Target, an SCP domain-containing protein from Meloidogyne graminicola: MNIKQIKYDKNVEMSAANWASKCTISHSGGKNGENLFMSSSQNLNKTAALIQACNSWWSECKAKGLQSSLILDRNEFNKGIGHCTQMAWATTTNIGCAVQRCSKSTWKTYLICQYSPPGNYLGQTIYKKGKTMFWM

Starting nanobody: QVQLQESGGGSVQAGGSLRLSCVASGSTSNIVATDWYRQAPGKQRELVAGITYNGITAYGDFVKGRFTISRDNAKNTVYLQMDSLKPEDTAVYYCAALNYGYGSRYDPYWGHGTQVTVSS

Here is the predicted structure of the unmutated complex.
């Protein structure tokens, strides 16, 4: 069993930044998987935004757990754990994140992380049990 | 796969109140945010208020404390309480939801809108 390492990818970051610059809830139009975090605070530090977003996304699995098979079937996904399972998705190899200030929007800060390849496909295994997952 | 139905619109006099409801049906377990937008004739649609699945709220600057967004998870309903209404609040109000789907892709869904008319 191999522990997967995720790489920070500046092309994925640029893709996330381009979508974040729209400052609205919309389709990205791209191929990457996505996790979105929105805040009403204009002044949220970029590091703090990333920490808050990651904590919010991981909290899904802390609250609801993962089934022992680690297979993402329809019932499992419908628990509302998709941000967490994308973060844990073993076949995703690249991540990039952007923070956008949206001073003229009701949501003042958008944080977007994108994942390449995307995860969260029905019937696939999130990760294989063994060693500790690498955190982003 | 997500349907949104607004209700609670109508006509009121300035200074009055209305409570809008947005009921979600279908595959609703992965809705991550629900927003209220409004559009007055000849104007661009503008975001009034929003609420995330973990309870973070935001309001447009023009709201100035007059509106309150809230959610009842048991009923899959998001409310917009609108107090101290002004004629400039006259618009069609739309509910919008952002759904998180397979392949880690977000999909927006929109309701049909409900008319709010505020008379001076």
């Amino acid at each position: 069993m191999n522990i997967k390492q995720i790489k920070y990818d500046k092309n994925v970051e640029m893709s996330a930044a381009n979508w974040a610059s729209k400052c609205t809830i919309s389709h990205s139009g791209g191929k990457n998987g996505e996790n979105l975090f929105m805040s009403s605070s204009q002044n949220l530090n970029k590091t703090a935004a990333l920490i808050q977003a990651c904590n919010s996304w991981w909290s899904e699995c802390k609250a609801k757990g993962l089934q022992s098979s680690l297979i993402l079937d329809r019932n499992e996904f419908n628990k509302g754990i998709g941000h967490c399972t994308q973060m844990a998705w073993a076949t995703t190899t690249n991540i990039g994140c952007a923070v956008q200030r949206c001073s003229k929007s009701t949501w003042k800060t958008y944080l977007i992380c994108q994942y390449s390849p995307p995860g969260n496909y029905l019937g696939q295994t999130i990760y294989k049990k063994g060693k500790t997952m690498f955190w982003m | 796969q997500v349907q949104l139905q607004e209700s609670g619109g109508g006509s009121v006099q300035a200074g009055g109140s209305l409570r809008l409801s947005c009921v979600a049906s279908g595959s609703t377990s992965n809705i991550v945010a629900t927003d209220w937008y409004r559009q007055a004739p000849g104007k661009q649609r503008e975001l009034v208020a929003g609420i995330t699945y973990n309870g973070i709220t935001a309001y447009g600057d023009f709201v100035k404390g007059r509106f309150t967004i809230s959610r009842d998870n048991a009923k899959n309903t998001v409310y917009l309480q609108m107090d101290s209404l002004k004629p400039e609040d006259t618009a069609v109000y739309y509910c919008a939801a952002l759904n998180y789907g397979y392949g880690s892709r977000y999909d927006p869904y929109w309701g049909h809108g409900t008319q709010v008319t505020v008379s001076s």

The site includes a target strand running from Gly33 to Ser39, the helical residues Glu60, Phe77, Asn78 and His83, and loops carrying Trp107 and Asn120. Numbering is sequential along each chain and follows no antibody scheme. All structures and outcomes here are computed, and none has been tested experimentally. Each variant is compared with the incumbent, the best design so far, which begins as the starting nanobody.

## Variant 1: G103P

If G103P goes ahead, the incumbent is predicted to remain by far the better binder. Gly103 in CDR3 makes a backbone-to-backbone hydrogen bond with target Asn120, and with proline the model finds no reliable pose. Proline restricts the backbone and has no amide hydrogen, so it may prevent a shape that glycine allows.

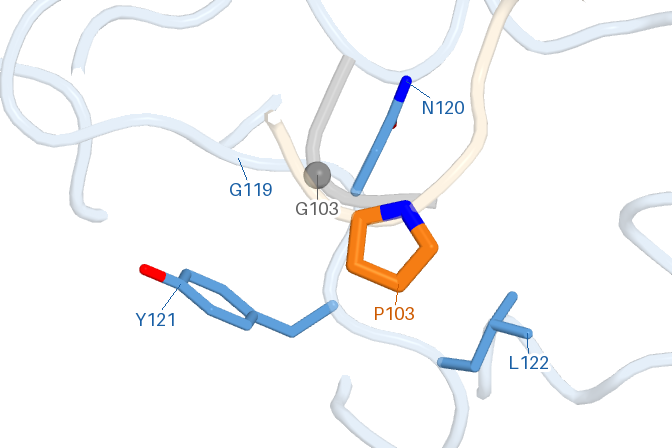
G103P near target Asn120, Tyr121 and Leu122, with the old side chain gray, the new one orange and target residues blue. The close-ups each come from a single predicted structure, whose polar contacts are dashed; the text goes by what most predictions agree on, which may be fewer bonds.

## Variant 2: S29G

For this binder, S29G is predicted to hinder binding severely. Ser29 in CDR1 rests against target Asn78 and hydrogen bonds to its backbone, whereas glycine holds no lasting contact. The salt bridge from framework Asp61 to target Lys108 also disappears, suggesting that this small polar side chain helps seat the whole nanobody.

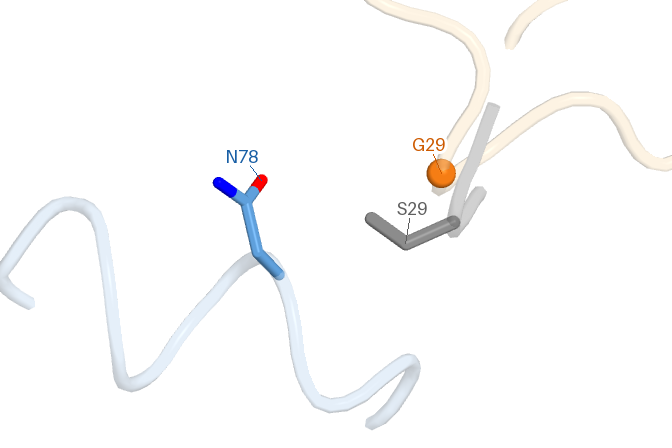
S29G beside target Asn78.

## Variant 3: T57I

With T57I, the modelled interaction is essentially undisturbed. Threonine and isoleucine at this CDR2 position both just graze target Ser40 and Trp107, so the extra hydrophobic surface apparently finds little to cover. Thr57 stays.

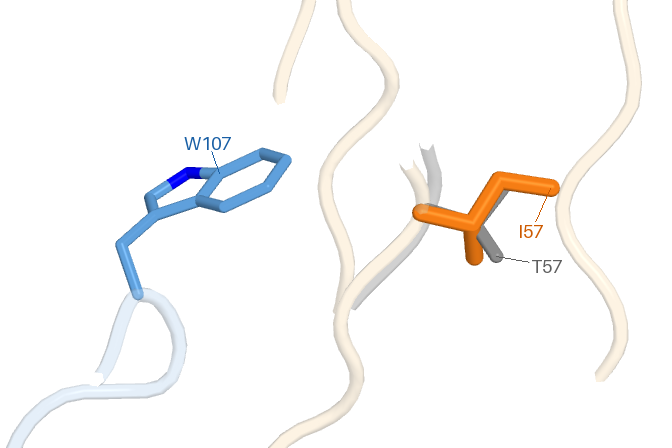
T57I beside target Trp107.

## Variant 4: Y53S and R105S

If Y53S and R105S go in, the incumbent is expected to bind far better than the variant. Tyr53 in CDR2 hydrogen bonds to target Glu60, and Arg105 in CDR3 to the backbone of target Gly30. The double serine variant has no dependable pose. Serine may be too short for either bond, but the two effects cannot be separated.

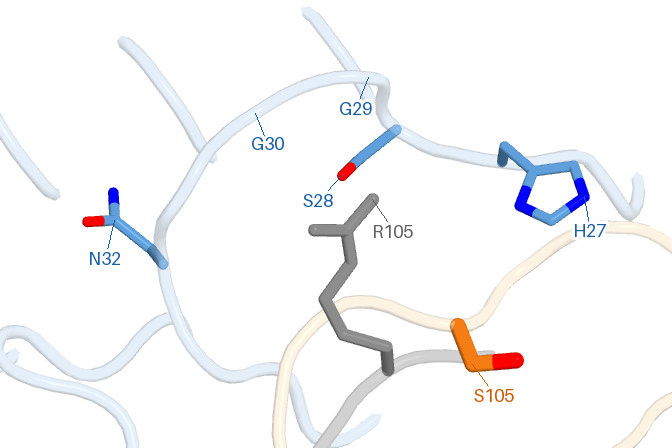
R105S overlaid on the incumbent's pose, near target His27, Gly30 and Asn32.

## Variant 5: T57I and G103V

Together, T57I and G103V hinder predicted binding badly. No convincing pose remains to show either the light touch at binder position 57 or the bond from position 103 to target Asn120. T57I alone is neutral, which points to Val103. As with proline, the likely problem is a position that needs glycine's flexibility or small size.

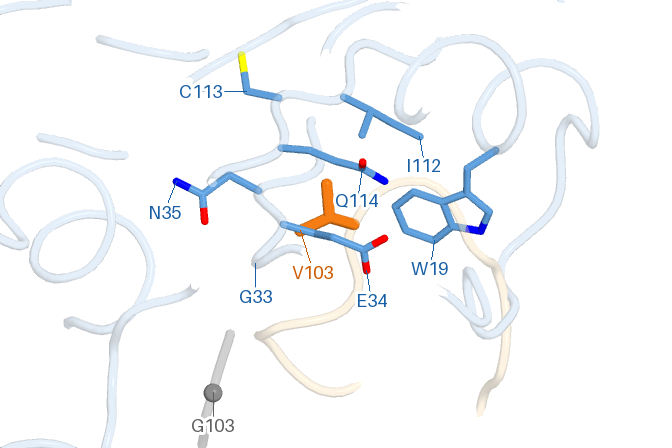
G103V overlaid on the incumbent's pose, near target Trp19, Glu34 and Asn35.

## Variant 6: L98P and Y106W

Due to L98P and Y106W, the computed interaction is badly undermined. In CDR3, Leu98 packs against target Ile25, while Tyr106 lies along target Glu34 to Leu36 and hydrogen bonds to His83 and the Leu36 backbone. The variant cannot be placed with confidence. Tryptophan lacks the tyrosine hydroxyl and proline could distort the loop's base, so either may be responsible.

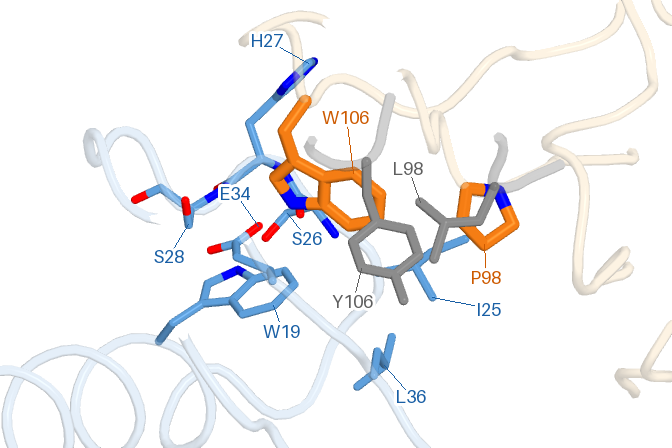
L98P and Y106W overlaid on the incumbent's pose, near target Ile25, Glu34 and Leu36.

## Variant 7: Y102P

With Y102P, the incumbent is outperformed in predicted binding, and this variant replaces it. Proline in CDR3 lies against target Phe77 and Leu122, just as tyrosine does, while binder Arg105 loses its bond to target Gly30. The contacts do not explain the gain. One possibility is that proline stiffens the loop in a useful shape while still offering a nonpolar surface.

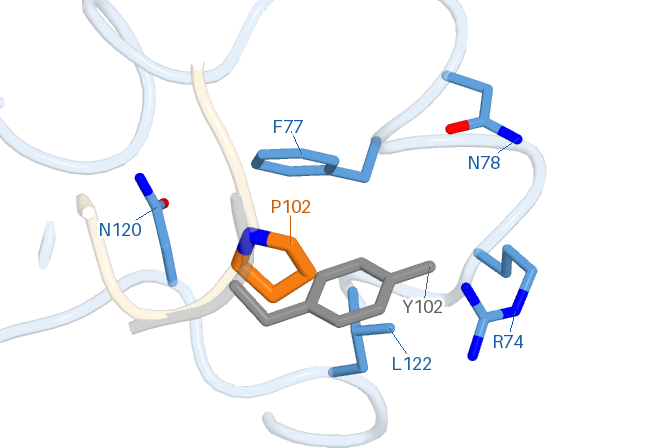
Y102P near target Phe77, Asn120 and Leu122.

## Variant 8: T52Y

For this binder, T52Y is expected to be a major hindrance to binding. Thr52 in CDR2 sits against target Trp107, and tyrosine there leaves no credible pose. An aromatic pairing may sound attractive, but a gap that fits threonine probably cannot take a ring.

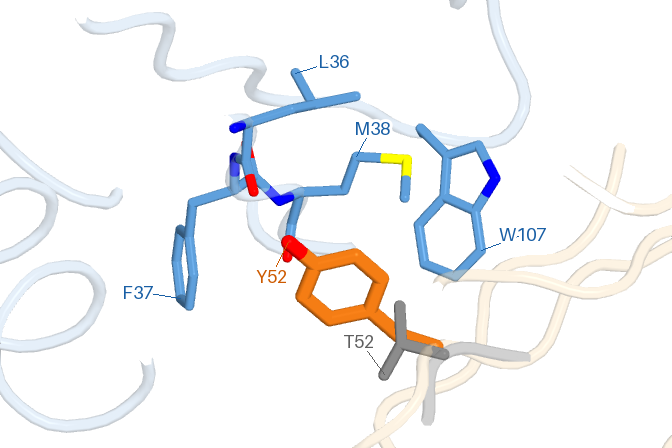
T52Y overlaid on the incumbent's pose, near target Phe37, Met38 and Trp107.

## Variant 9: S29R and G101A

S29R and G101A sharply undermine the modelled interaction. In the incumbent, Ser29 bonds to the backbone of target Asn78, and Gly101 in CDR3 only brushes target Phe77. The variant has no trustworthy pose. Arginine may be too long for the first contact, or alanine may constrain CDR3; neither is tested alone.

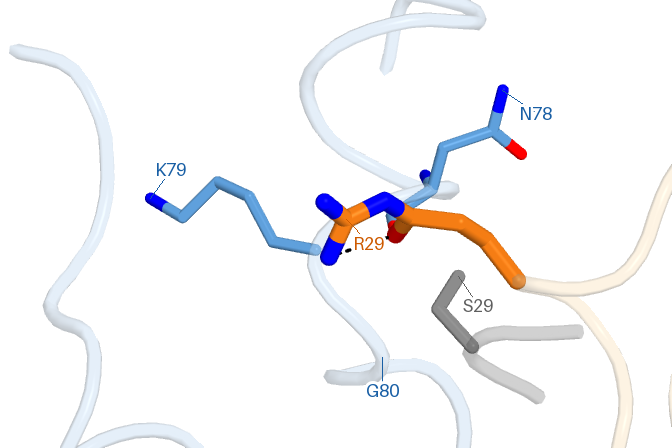
S29R near target Asn78, Lys79 and Gly80.

## Variant 10: A58T

If A58T goes ahead, the incumbent keeps a wide lead in predicted binding. Ala58 in CDR2 nestles among target Ser40, Thr106 and Trp107, and with threonine the pose becomes unreliable. The fit seems too snug for even a modest branched side chain.

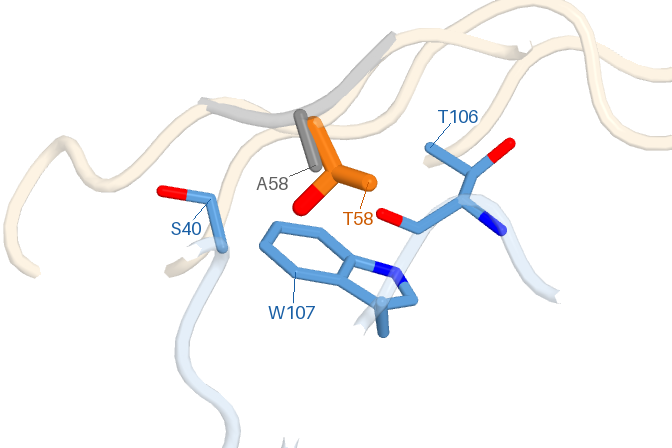
A58T overlaid on the incumbent's pose, near target Ser40, Thr106 and Trp107.

## Variant 11: A33V and Y100K

For this binder, A33V and Y100K are predicted to help binding, and both join Pro102 in the new incumbent. In CDR1, Ala33 hardly reaches target Met38, while valine packs against both Met38 and Trp107. In CDR3, lysine keeps tyrosine's hydrogen bonds to target Asn35 and the Glu34 backbone, along with its packing against Gly82 and His83. Binder Tyr53 also gains a bond to target His83.

Valine plausibly fills a hydrophobic gap, and lysine, like tyrosine, offers a long nonpolar stretch ending in a hydrogen bond donor. Neither edit can be credited separately.

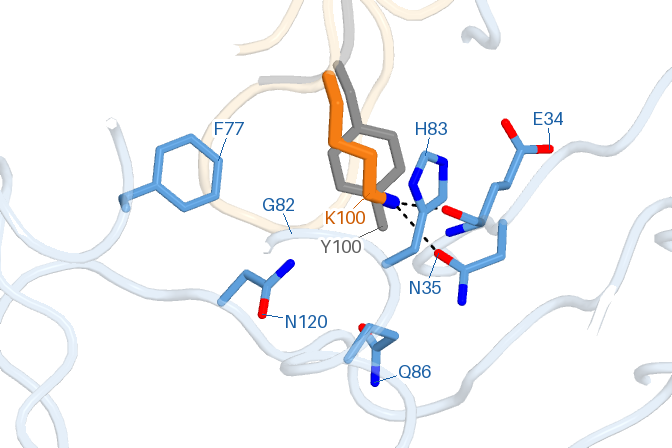
Y100K near target Glu34, Asn35, Gly82 and His83.

## Variant 12: G103P

Due to G103P, the predicted interaction is heavily undermined in this background too. Gly103 still pairs with the backbone of target Asn120, and proline again leaves no reliable pose. The contrast with neighboring Pro102 suggests that rigidity helps only where the backbone already suits it.

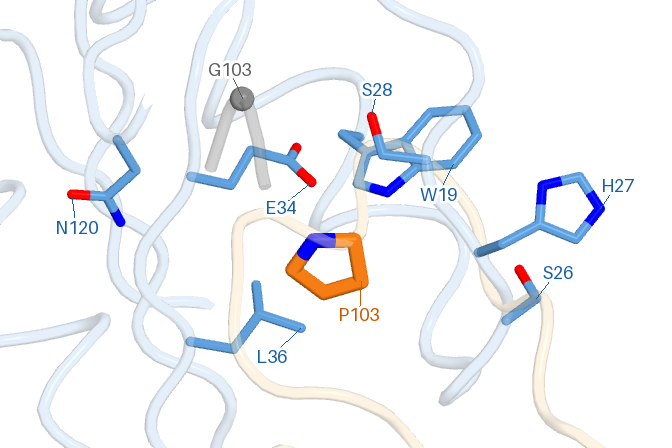
G103P overlaid on the incumbent's pose, near target His27, Glu34 and Asn120.

## Variant 13: S29N

With S29N, the incumbent is roughly matched in predicted binding, and Ser29 stays. Asparagine keeps the hydrogen bond to the backbone of target Asn78 but loses serine's packing against that residue. Set beside the glycine result, this suggests that the bond is what matters.

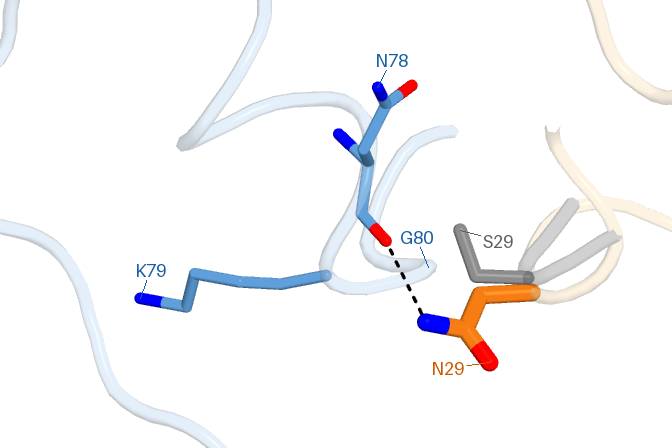
S29N near target Asn78, Lys79 and Gly80.

## Variant 14: K100T and P102Y

K100T and P102Y together greatly hinder computed binding. Lys100 bonds to target Glu34 and Asn35, and Pro102 covers target Phe77 and Leu122, but the variant has no settled pose. The starting design accommodates Tyr102, so suspicion falls on threonine being too short to reach the strand, though this pair cannot prove it.

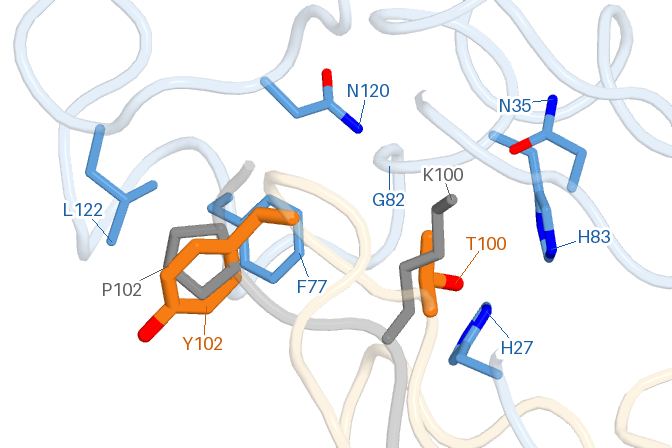
K100T and P102Y near target Asn35, Phe77, His83 and Leu122.

## Variant 15: N30S and G101Y

Due to N30S and G101Y, the modelled interaction is weakened. Asn30 in CDR1 packs against target Phe77 and bonds to its backbone, while serine only skims it. Tyrosine at binder position 101 makes no more contact with Phe77 than glycine does. The lost Asn30 contacts are a plausible cause, but the tyrosine may contribute.

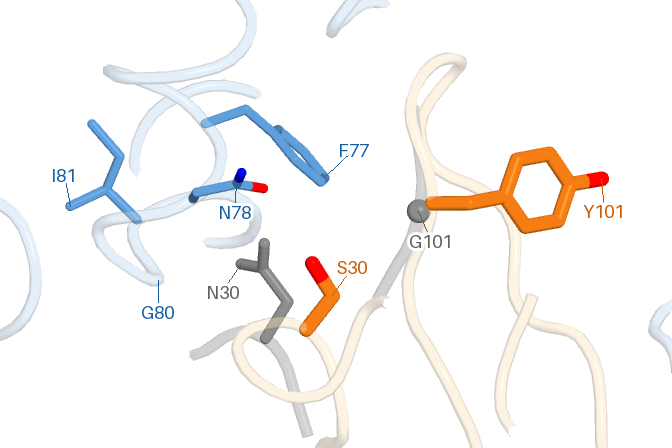
N30S and G101Y near target Phe77, Asn78 and Ile81.

## Variant 16: I56L

If I56L goes ahead, the incumbent is about matched in expected binding, so Ile56 stays. Isoleucine in CDR2 packs against target Phe37 and Trp107, whereas leucine only grazes Met38 and Trp107. Binder Tyr106 gains contact with target Trp19, which may offset the looser fit.

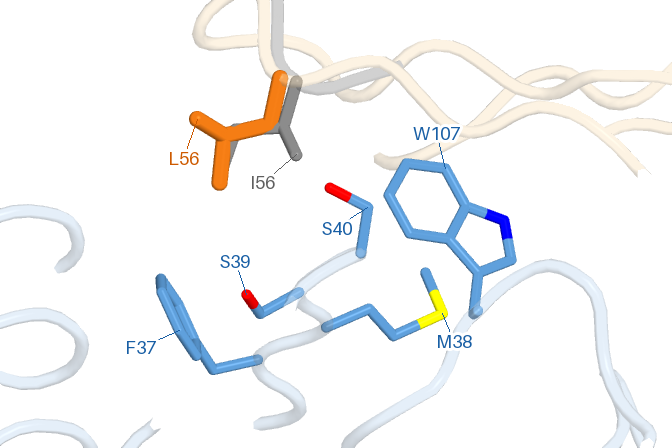
I56L near target Phe37, Met38 and Trp107.

## What the predictions favor

The best design overall is variant 11, carrying A33V, Y100K and Y102P. It has a confidently modelled interface and is predicted to bind far better than the starting nanobody.

Final sequence: QVQLQESGGGSVQAGGSLRLSCVASGSTSNIVVTDWYRQAPGKQRELVAGITYNGITAYGDFVKGRFTISRDNAKNTVYLQMDSLKPEDTAVYYCAALNKGPGSRYDPYWGHGTQVTVSS

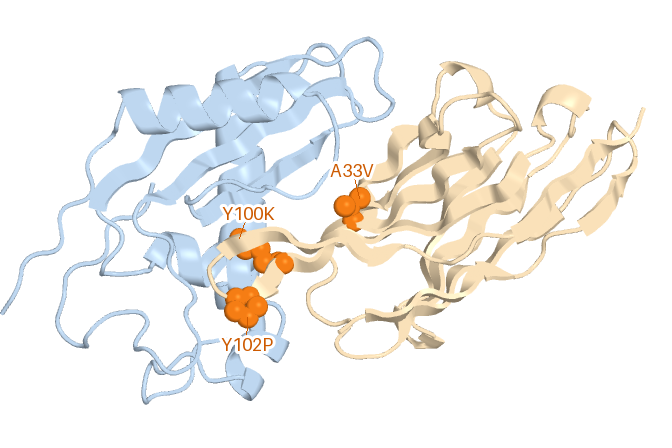
The final complex, with the target pale blue, the binder pale orange and side chains that differ from the start as orange spheres.

The predictions favor a CDR3 that hydrogen bonds along target Glu34 to Leu36 and to Asn120. That means a long donor such as lysine or tyrosine at binder position 100, proline at 102 against target Phe77 and Leu122, and glycine at 103. Binder Ser104 and Tyr106 add further bonds to the strand, though neither is tested alone.

Around target Trp107, the favored binder side chains are compact: valine at 33, threonine at 52, isoleucine or leucine at 56 and alanine at 58. Position 57 accepts threonine or isoleucine. At the target's Phe77 and Asn78, the model favors small polar binder residues that reach the backbone, with serine or asparagine at 29 and probably asparagine at 30. Binder Tyr53 bonds to target Glu60 and His83, and binder Asp61 supplies the salt bridge to target Lys108.

The edits to avoid, by these predictions, are replacing binder Gly103, enlarging Thr52 or Ala58, removing the side chain at 29 and, less certainly, shortening the one at 100.